The target is a response regulatory domain-containing protein from Alphaproteobacteria.

Target sequence: MSADPSPGAERRILVVEDEYLIAEYITVTLEDLGYVVVGPAPTVPAAIATIASERMDAVLLDANLAGTSSAPIAAELADRGIPFVVVTGYGTLDLATDALQSAPRINKPFTPADIAAILAKLLTP

Starting binder sequence: SEELKEMLEKLKEILNRFRDRVKEKEGLFSREEVEELLEDLLEELREEFGVDIGVPVEIEENMSKSDVLFILYLYREAYIEYFYRKVEEQ

The predicted pose of the binder on its target:
Amino acid sequence: MSADPSPGAERRILVVEDEYLIAEYITVTLEDLGYVVVGPAPTVPAAIATIASERMDAVLLDANLAGTSSAPIAAELADRGIPFVVVTGYGTLDLATDALQSAPRINKPFTPADIAAILAKLLTP
Amino acid sequence: SEELKEMLEKLKEILNRFRDRVKEKEGLFSREEVEELLEDLLEELREEFGVDIGVPVEIEENMSKSDVLFILYLYREAYIEYFYRKVEEQ
């Protein structure tokens, strides 16, 4: 299998995103980059349940899930030592916890190159 | 505001239908398929919101699902920005 990715290249990324279009875009983009997608998880309870039951190497975390702050998810990830990137967009000005503000950020709209670059940084020891 | 919430929900409904069309496609999109999809999208957005918003989009032969989903994503962001500005002007 000369075209197989190296061992450890199959990284698992949880996508926390409530909007179907964006979740599909992120999923297809991550798969094209060689990642395994966990989720997508569209709500805080779904994300918490997934974090508790699945293995993942990093999380792409939307700051706002249908008007609900994702801060509880960020707290859970921090408690578990799971790295994450906060996805921000227009209208996220009301999201204000230090956990979300201290994390690396990627702004909407974002390209596949943006995703690749930030995940490479996040996953490099 | 109630007006902003209504506009955002209508936009989401439109884009979800077009996302479903992209998901159903097998293989790459031809230029003509992307052009037709965009013509349909722009007609619906204009009919619903009364505005044409210029989004710089480069249509090529043999576009992938991710390429086309990105185009939809760019239109989403453009209309959301317009909606927020419109409400703020009131």

All structures and outcomes here are computed, so each verdict reflects a prediction about the interface and no measured affinity.

The first mutant, Phe70Tyr, is predicted to be neutral relative to the template, meaning the best design so far, which for now is the starting binder. Binder Phe70, on helix 3, rests against target Tyr25 and Thr111, and tyrosine keeps the same partners. The added hydroxyl finds no hydrogen bond to the target, which suggests that the shared aromatic ring does the work. The template stays as it is.

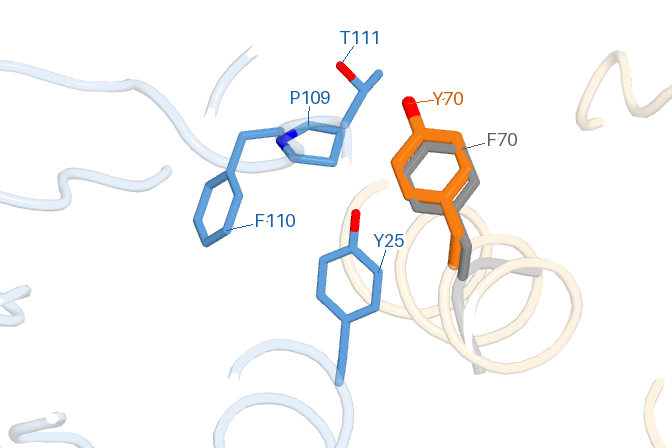
Phe70Tyr, with the old side chain in gray, the new one in orange, and target Tyr25, Pro109, Phe110 and Thr111 in blue. Throughout, dashed lines are the polar contacts of just the one model drawn; some don't hold up in repeat predictions, and the text doesn't count them.

With Leu69Met, computed binding goes down sharply. Leu69, on binder helix 3, lies against Glu24 and Tyr25 of a target helix. Methionine keeps both and also reaches target Val28. Elsewhere, binder Lys23 gains a salt bridge with target Glu24, while binder Asn16 loses touch with target Tyr20. The longer, more flexible chain may shift how the binder sits, though the contacts do not account for so large a drop. Leucine is retained.

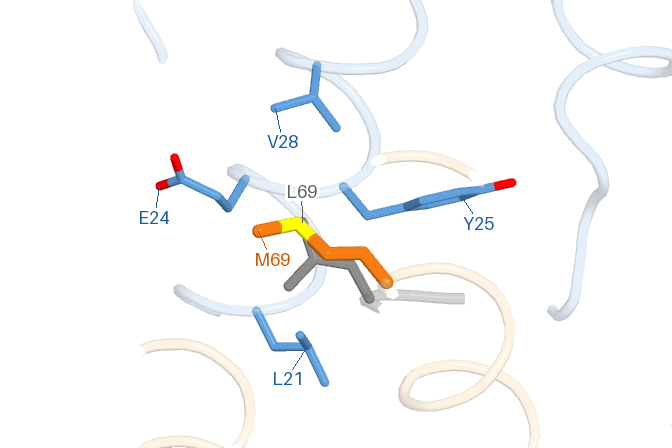
Leu69Met beside target Leu21, Glu24, Tyr25 and Val28.

The double mutant Leu74Val/Glu88Thr is computed to make little difference. Binder Leu74 touches Pro109 in a target loop, and the shorter valine still supplies that nonpolar contact. Glu88, near the end of binder helix 3, only grazes target Tyr90, and threonine there has no lasting contact, so there seems to be little to lose. Neither edit is carried forward.

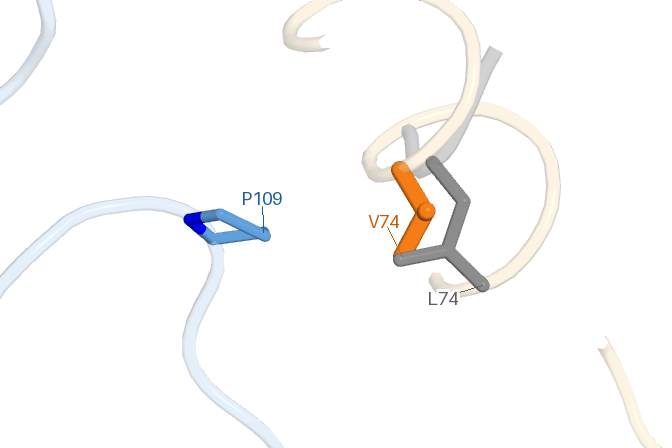
Leu74Val next to target Pro109.

Glu77Gly/Tyr84His is predicted to be deleterious. In the template, binder Glu77 lies against target Lys108 and Pro109, and binder Tyr84 against target Tyr90. Neither replacement holds a steady contact, and binder Arg76 also comes away from target Ile22. Glycine has no side chain and tends to destabilize helices, while histidine offers a smaller, more polar ring than tyrosine. Either could loosen the hold of helix 3 on the target's loops, and both are dropped.

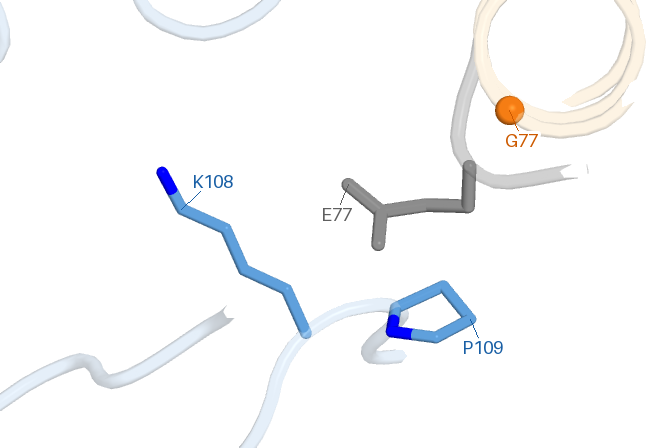
Glu77Gly with target Lys108 and Pro109.

For Arg76Tyr/Glu81Lys, computed binding stays about level. Arg76, on binder helix 3, forms a salt bridge with target Glu19 and lies along target Leu21 and Ile22, but it also sits near the like charge of target Lys108. Tyrosine keeps the packing and makes a hydrogen bond to Glu19, so the lost salt bridge may be offset by reduced repulsion. Binder position 81 touches target Tyr90 with either charge.

Around these edits, binder Ser66 and Phe70 pick up target Val28 and Pro112, respectively, while binder Asn16 leaves target Tyr20 and binder Tyr73 leaves target Lys108. The template is unchanged.

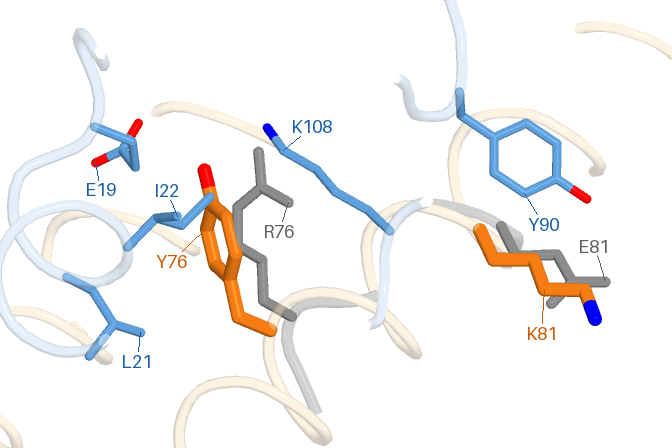
Arg76Tyr/Glu81Lys among target Glu19, Leu21, Ile22, Tyr90 and Lys108.

Asn16Asp/Phe70Tyr is predicted to be neutral. On binder helix 1, aspartate has nearly the shape of asparagine and rests on target Tyr20 in the same way, with no evident cost from its charge. Binder Tyr70 again matches the contacts of phenylalanine with target Tyr25 and Thr111, as it does when tried alone. Neither edit is adopted.

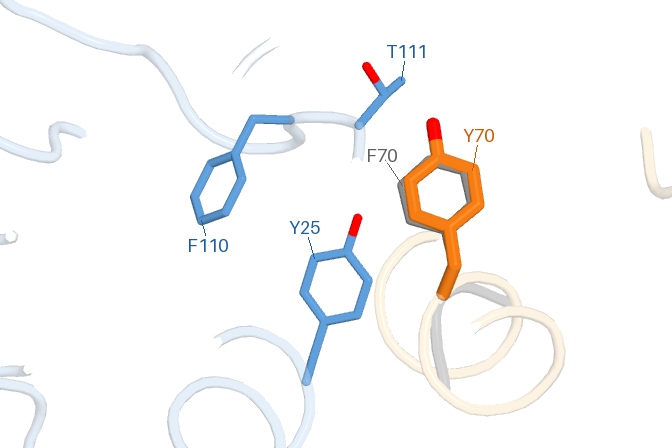
Phe70Tyr, from the double mutant, against target Tyr25, Phe110 and Thr111.

The mutant Glu77Tyr/Arg85Glu is computed to be unfavorable. Tyrosine at binder position 77 still meets target Pro109 but no longer touches target Lys108, whose positive charge plausibly suits a glutamate neighbor better. Farther along helix 3, binder Arg85 only brushes target Tyr90, and glutamate there makes no consistent contact. The lost lysine contact is a reasonable suspect, but the charge reversal at position 85 may contribute too. The pair is discarded.

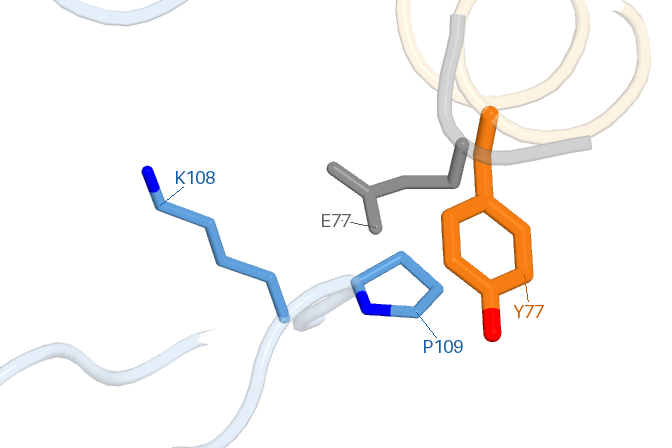
Glu77Tyr near target Lys108 and Pro109.

Ser66Pro/Leu69Pro is predicted to be strongly deleterious. In the template, binder Ser66 hydrogen-bonds to target Asp32, and binder Leu69 covers target Glu24 and Tyr25. The mutant cannot be placed on the target with confidence, so its contacts are unknown. Proline lacks the backbone amide hydrogen that a helix uses for bonding, and two of them probably distort the start of helix 3. Neither is kept.

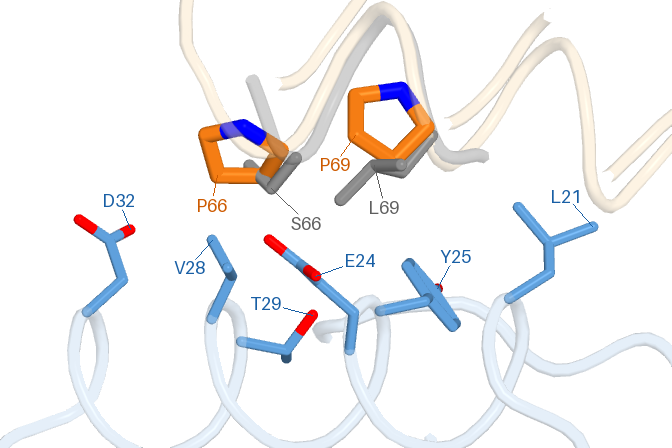
Ser66Pro/Leu69Pro with target Leu21, Glu24, Tyr25, Val28, Thr29 and Asp32.

Computed binding for Leu15Arg/Ile80Leu goes down steeply. Leu15, on binder helix 1, makes a hydrophobic contact with target Leu21, whereas binder Ile80 on helix 3 hardly reaches target Tyr90. No reliable bound arrangement emerges for the mutant. Putting a charge where two leucines meet looks more disruptive than exchanging isoleucine for its isomer, but that is an inference from chemistry, since the edits come together. The template keeps both original residues.

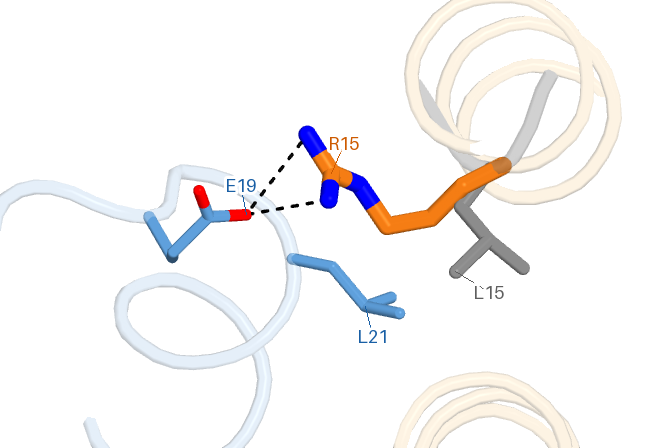
Leu15Arg with target Glu19 and Leu21.

Ser66Leu/Leu72Tyr leaves computed binding about where it was. At binder position 66, leucine gives up the hydrogen bond to target Asp32 and instead leans on target Tyr25 and Val28, possibly an even trade of polar for nonpolar contact. At binder position 72, tyrosine meets target Leu21 as leucine does. A salt bridge also appears between binder Lys12 and target Asp18. With no net gain, the edits are set aside.

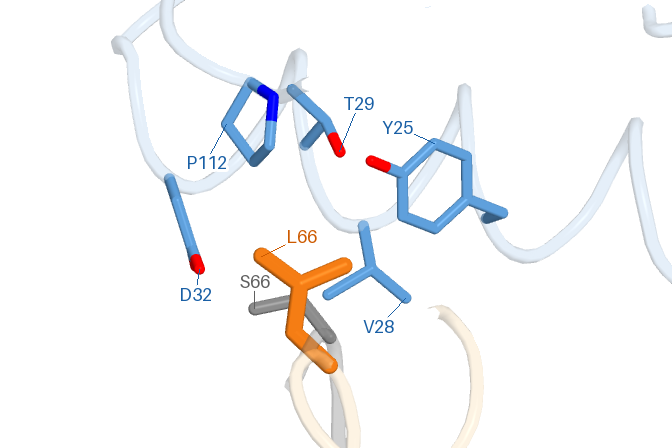
Ser66Leu amid target Tyr25, Val28, Thr29, Asp32 and Pro112.

The single edit Leu69Phe is computed to be unfavorable. Like methionine, the ring keeps target Glu24 and Tyr25 and extends to Val28. Binder Lys23 again gains a salt bridge to target Glu24 as binder Asn16 leaves target Tyr20, and this time the hydrogen bond from binder Ser66 to target Asp32 is lost too. Both longer side chains seem to gain local contact by disturbing the fit elsewhere, although the contacts do not show why methionine fares worse. Leu69 stays.

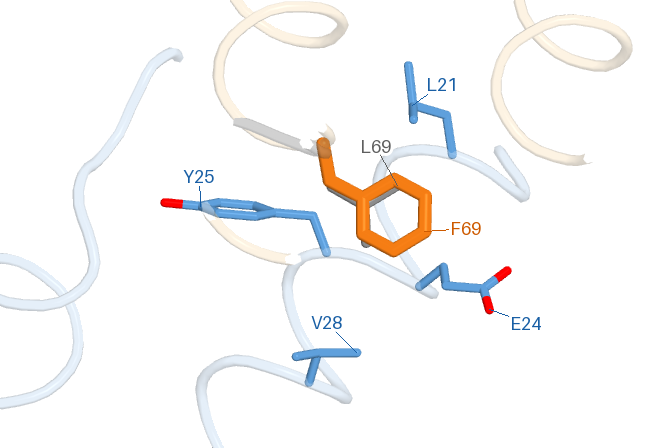
Leu69Phe beside target Leu21, Glu24, Tyr25 and Val28.

Leu15Ala/Glu77Arg is predicted to be highly deleterious. Alanine at binder position 15 is too short to do more than graze target Leu21. Arginine at binder position 77 keeps target Pro109 but loses target Lys108, whose charge it now shares, and binder Arg76 slips off target Ile22. Thinner hydrophobic packing and a poor charge match are both plausible causes, and their shares cannot be separated. The mutant is not taken forward.

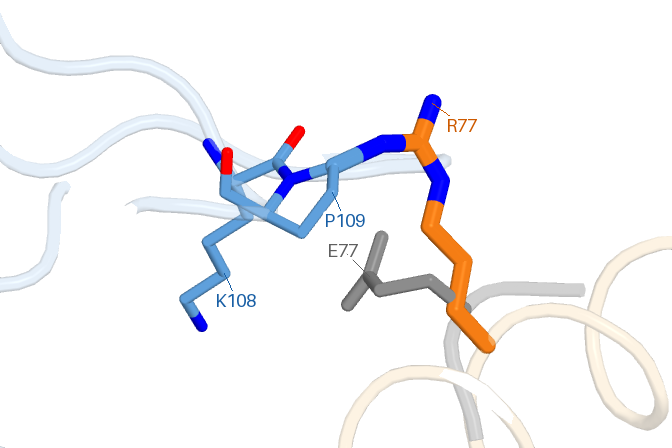
Glu77Arg alongside target Lys108 and Pro109.

With Leu72Thr, computed binding goes down. This residue of binder helix 3 touches target Leu21 both before and after the edit, so a change of partners does not explain the result. Threonine is smaller, partly polar and less suited to a helix, and it probably covers the target leucine less well. That reading fits the tolerance of the large tyrosine here in the earlier double mutant. The template keeps Leu72.

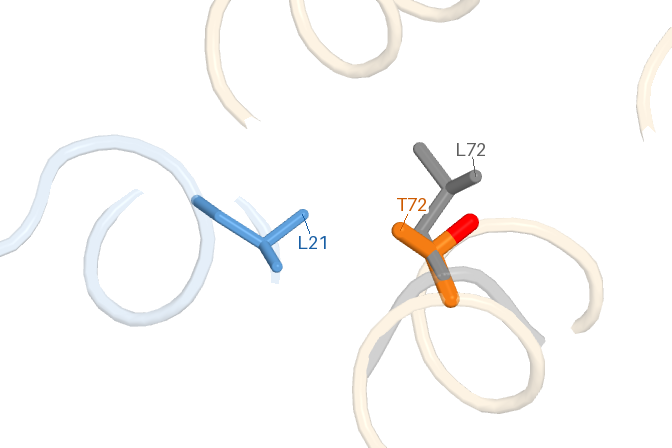
Leu72Thr next to target Leu21.

Lys23Ser is predicted to be beneficial. Lys23, on binder helix 1, makes only glancing contact with target Glu24, whereas serine forms a hydrogen bond to it. A short side chain can hold its hydroxyl by the carboxylate with little loss of freedom, which may be worth more here than an opposite charge on a long, mobile chain. This mutant becomes the template.

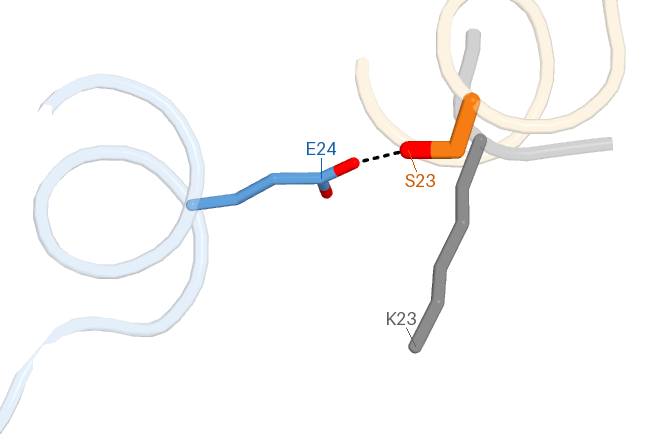
Lys23Ser with target Glu24.

On the new template, Glu88Met is computed to be neutral. Binder Glu88 has only a marginal contact with target Tyr90, and methionine does not settle against the target at all. Together with the earlier threonine, this suggests that the tip of helix 3 lies outside the working interface. The edit is left out.

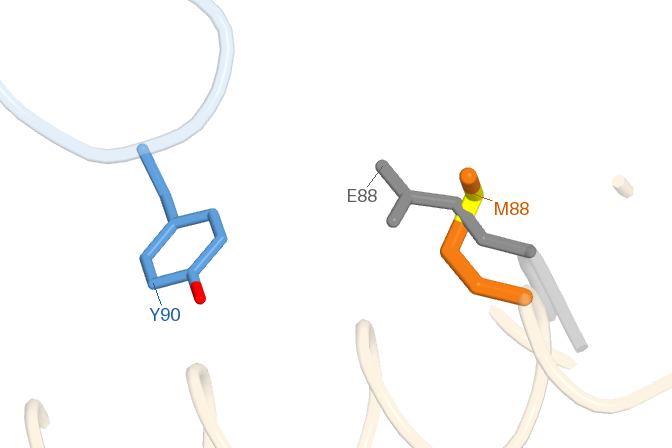
Glu88Met with target Tyr90.

For Asp20Phe/Tyr73Phe, computed binding goes up by a large margin. Binder position 73, on helix 3, sits between target Ile22 and Tyr25 on one side and the target loop of Lys108, Pro109 and Phe110 on the other. Phenylalanine keeps all these partners, and binder Ile80 now settles onto target Tyr90. Removing the hydroxyl may spare the cost of burying a polar group in a largely nonpolar site.

Binder position 20 has no stable target contact as either aspartate or phenylalanine, but it could act indirectly through helix 1. Neither edit is tested alone, so the gain belongs to the pair. Both join Lys23Ser in the template.

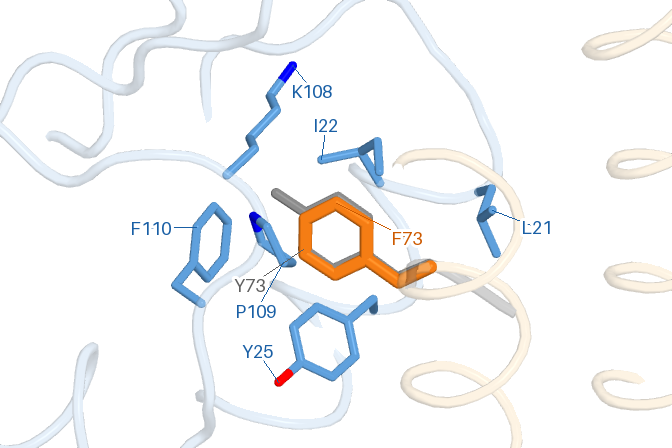
Tyr73Phe among target Leu21, Ile22, Tyr25, Lys108, Pro109 and Phe110.

Phe18His is predicted to be neutral. Neither ring at this position of binder helix 1 makes lasting contact with the target, which probably explains why the added polarity goes unnoticed at the interface. The template retains Phe18.

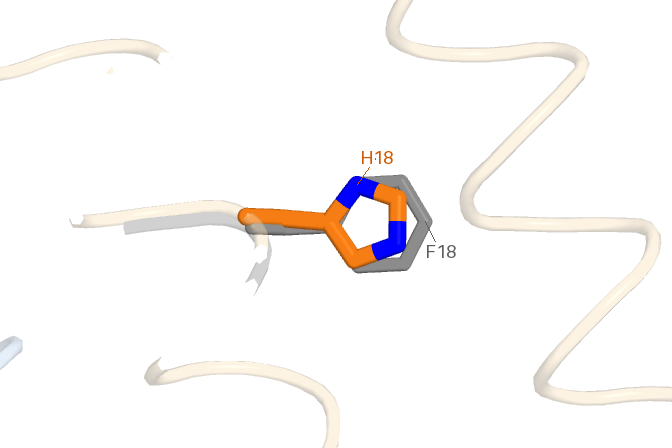
Phe18His, with no target residue near enough to be drawn.

The mutant Phe73Trp is computed to be unfavorable. Tryptophan touches the same target residues as phenylalanine: Ile22, Tyr25, Lys108, Pro109 and Phe110. Around it, binder Phe70 gains target Pro109, but binder Ser66 loses its hydrogen bond to target Asp32 and binder Glu77 parts from target Lys108. The bulkier ring system seems to fit only by displacing its neighbors on helix 3, and it is not adopted.

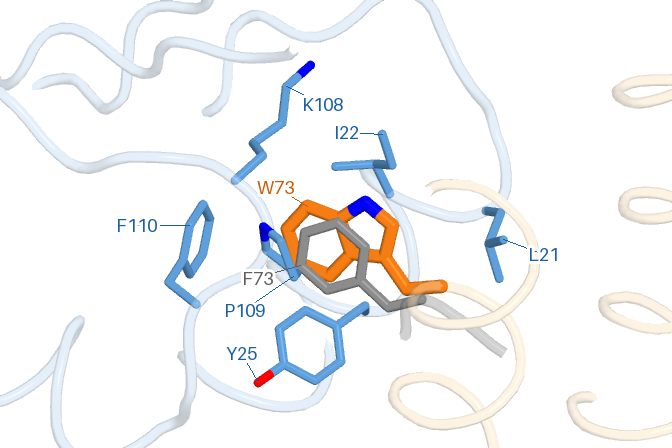
Phe73Trp with target Leu21, Ile22, Tyr25, Lys108, Pro109 and Phe110.

Phe70His/Phe73Met is predicted to be deleterious. Histidine at binder position 70 keeps target Tyr25 and Thr111 and adds a hydrogen bond to the backbone of target Phe110. Methionine at binder position 73 keeps target Tyr25 and Phe110 and picks up Leu21, but loses Ile22, Lys108 and Pro109. A slender chain probably fills this site less well than a flat ring, though the more polar histidine may carry a cost of its own. The template is left as it is.

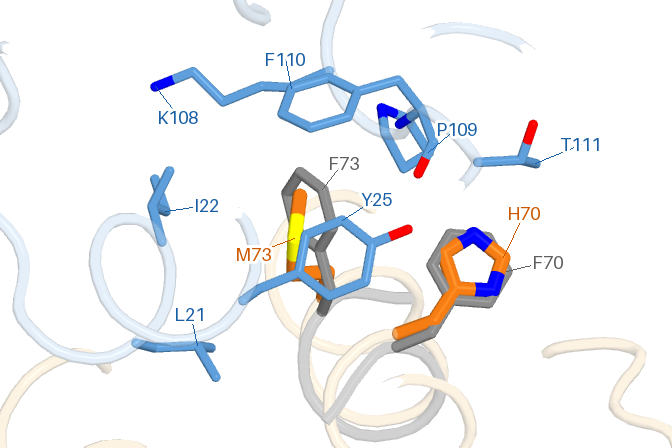
Phe70His/Phe73Met among target Leu21, Ile22, Tyr25, Lys108, Pro109, Phe110 and Thr111.

The best design overall is Asp20Phe/Lys23Ser/Tyr73Phe, whose predicted binding is far better than that of the starting binder and whose interface is modelled with confidence.

Final binder sequence: SEELKEMLEKLKEILNRFRFRVSEKEGLFSREEVEELLEDLLEELREEFGVDIGVPVEIEENMSKSDVLFILFLYREAYIEYFYRKVEEQ

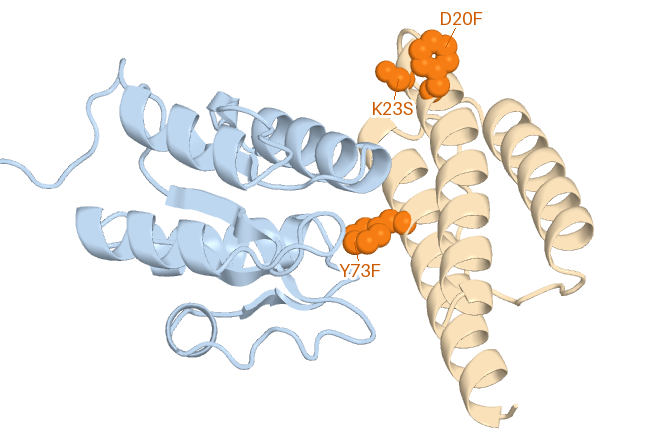
The whole final complex, with the target in pale blue, the binder in pale orange and the side chains that differ from the start as orange spheres.

For this target, the predictions favor a closely fitted hydrophobic center. Binder position 73 bridges the target helix at Ile22 and Tyr25 and the target loop from Lys108 to Phe110. Phenylalanine serves best among the residues tried, with the caveat that its gain over tyrosine is shared with Asp20Phe. Leucine is favored at binder position 69, against target Glu24 and Tyr25. Target Leu21 appears to need substantial nonpolar cover, supplied by binder Leu15 and Leu72, and binder position 70 accepts either phenylalanine or tyrosine.

Around that center, the predictions favor a short hydrogen-bonding side chain, serine, at binder position 23 facing target Glu24. They also support keeping binder Glu77 beside target Lys108, and perhaps binder Tyr84 on target Tyr90, although the evidence for both comes only from double mutants. Binder positions 16, 18, 66, 74, 76, 81 and 88 each accept an alternative, mostly within paired edits, with little predicted change.

The changes to avoid, by the same predictions, are prolines early in binder helix 3, methionine or phenylalanine at position 69, threonine at 72 and tryptophan at 73. Methionine at 73 and a charged or very small residue at 15 are probably poor choices as well. An added contact is no guarantee of better computed binding, particularly when neighboring residues lose theirs.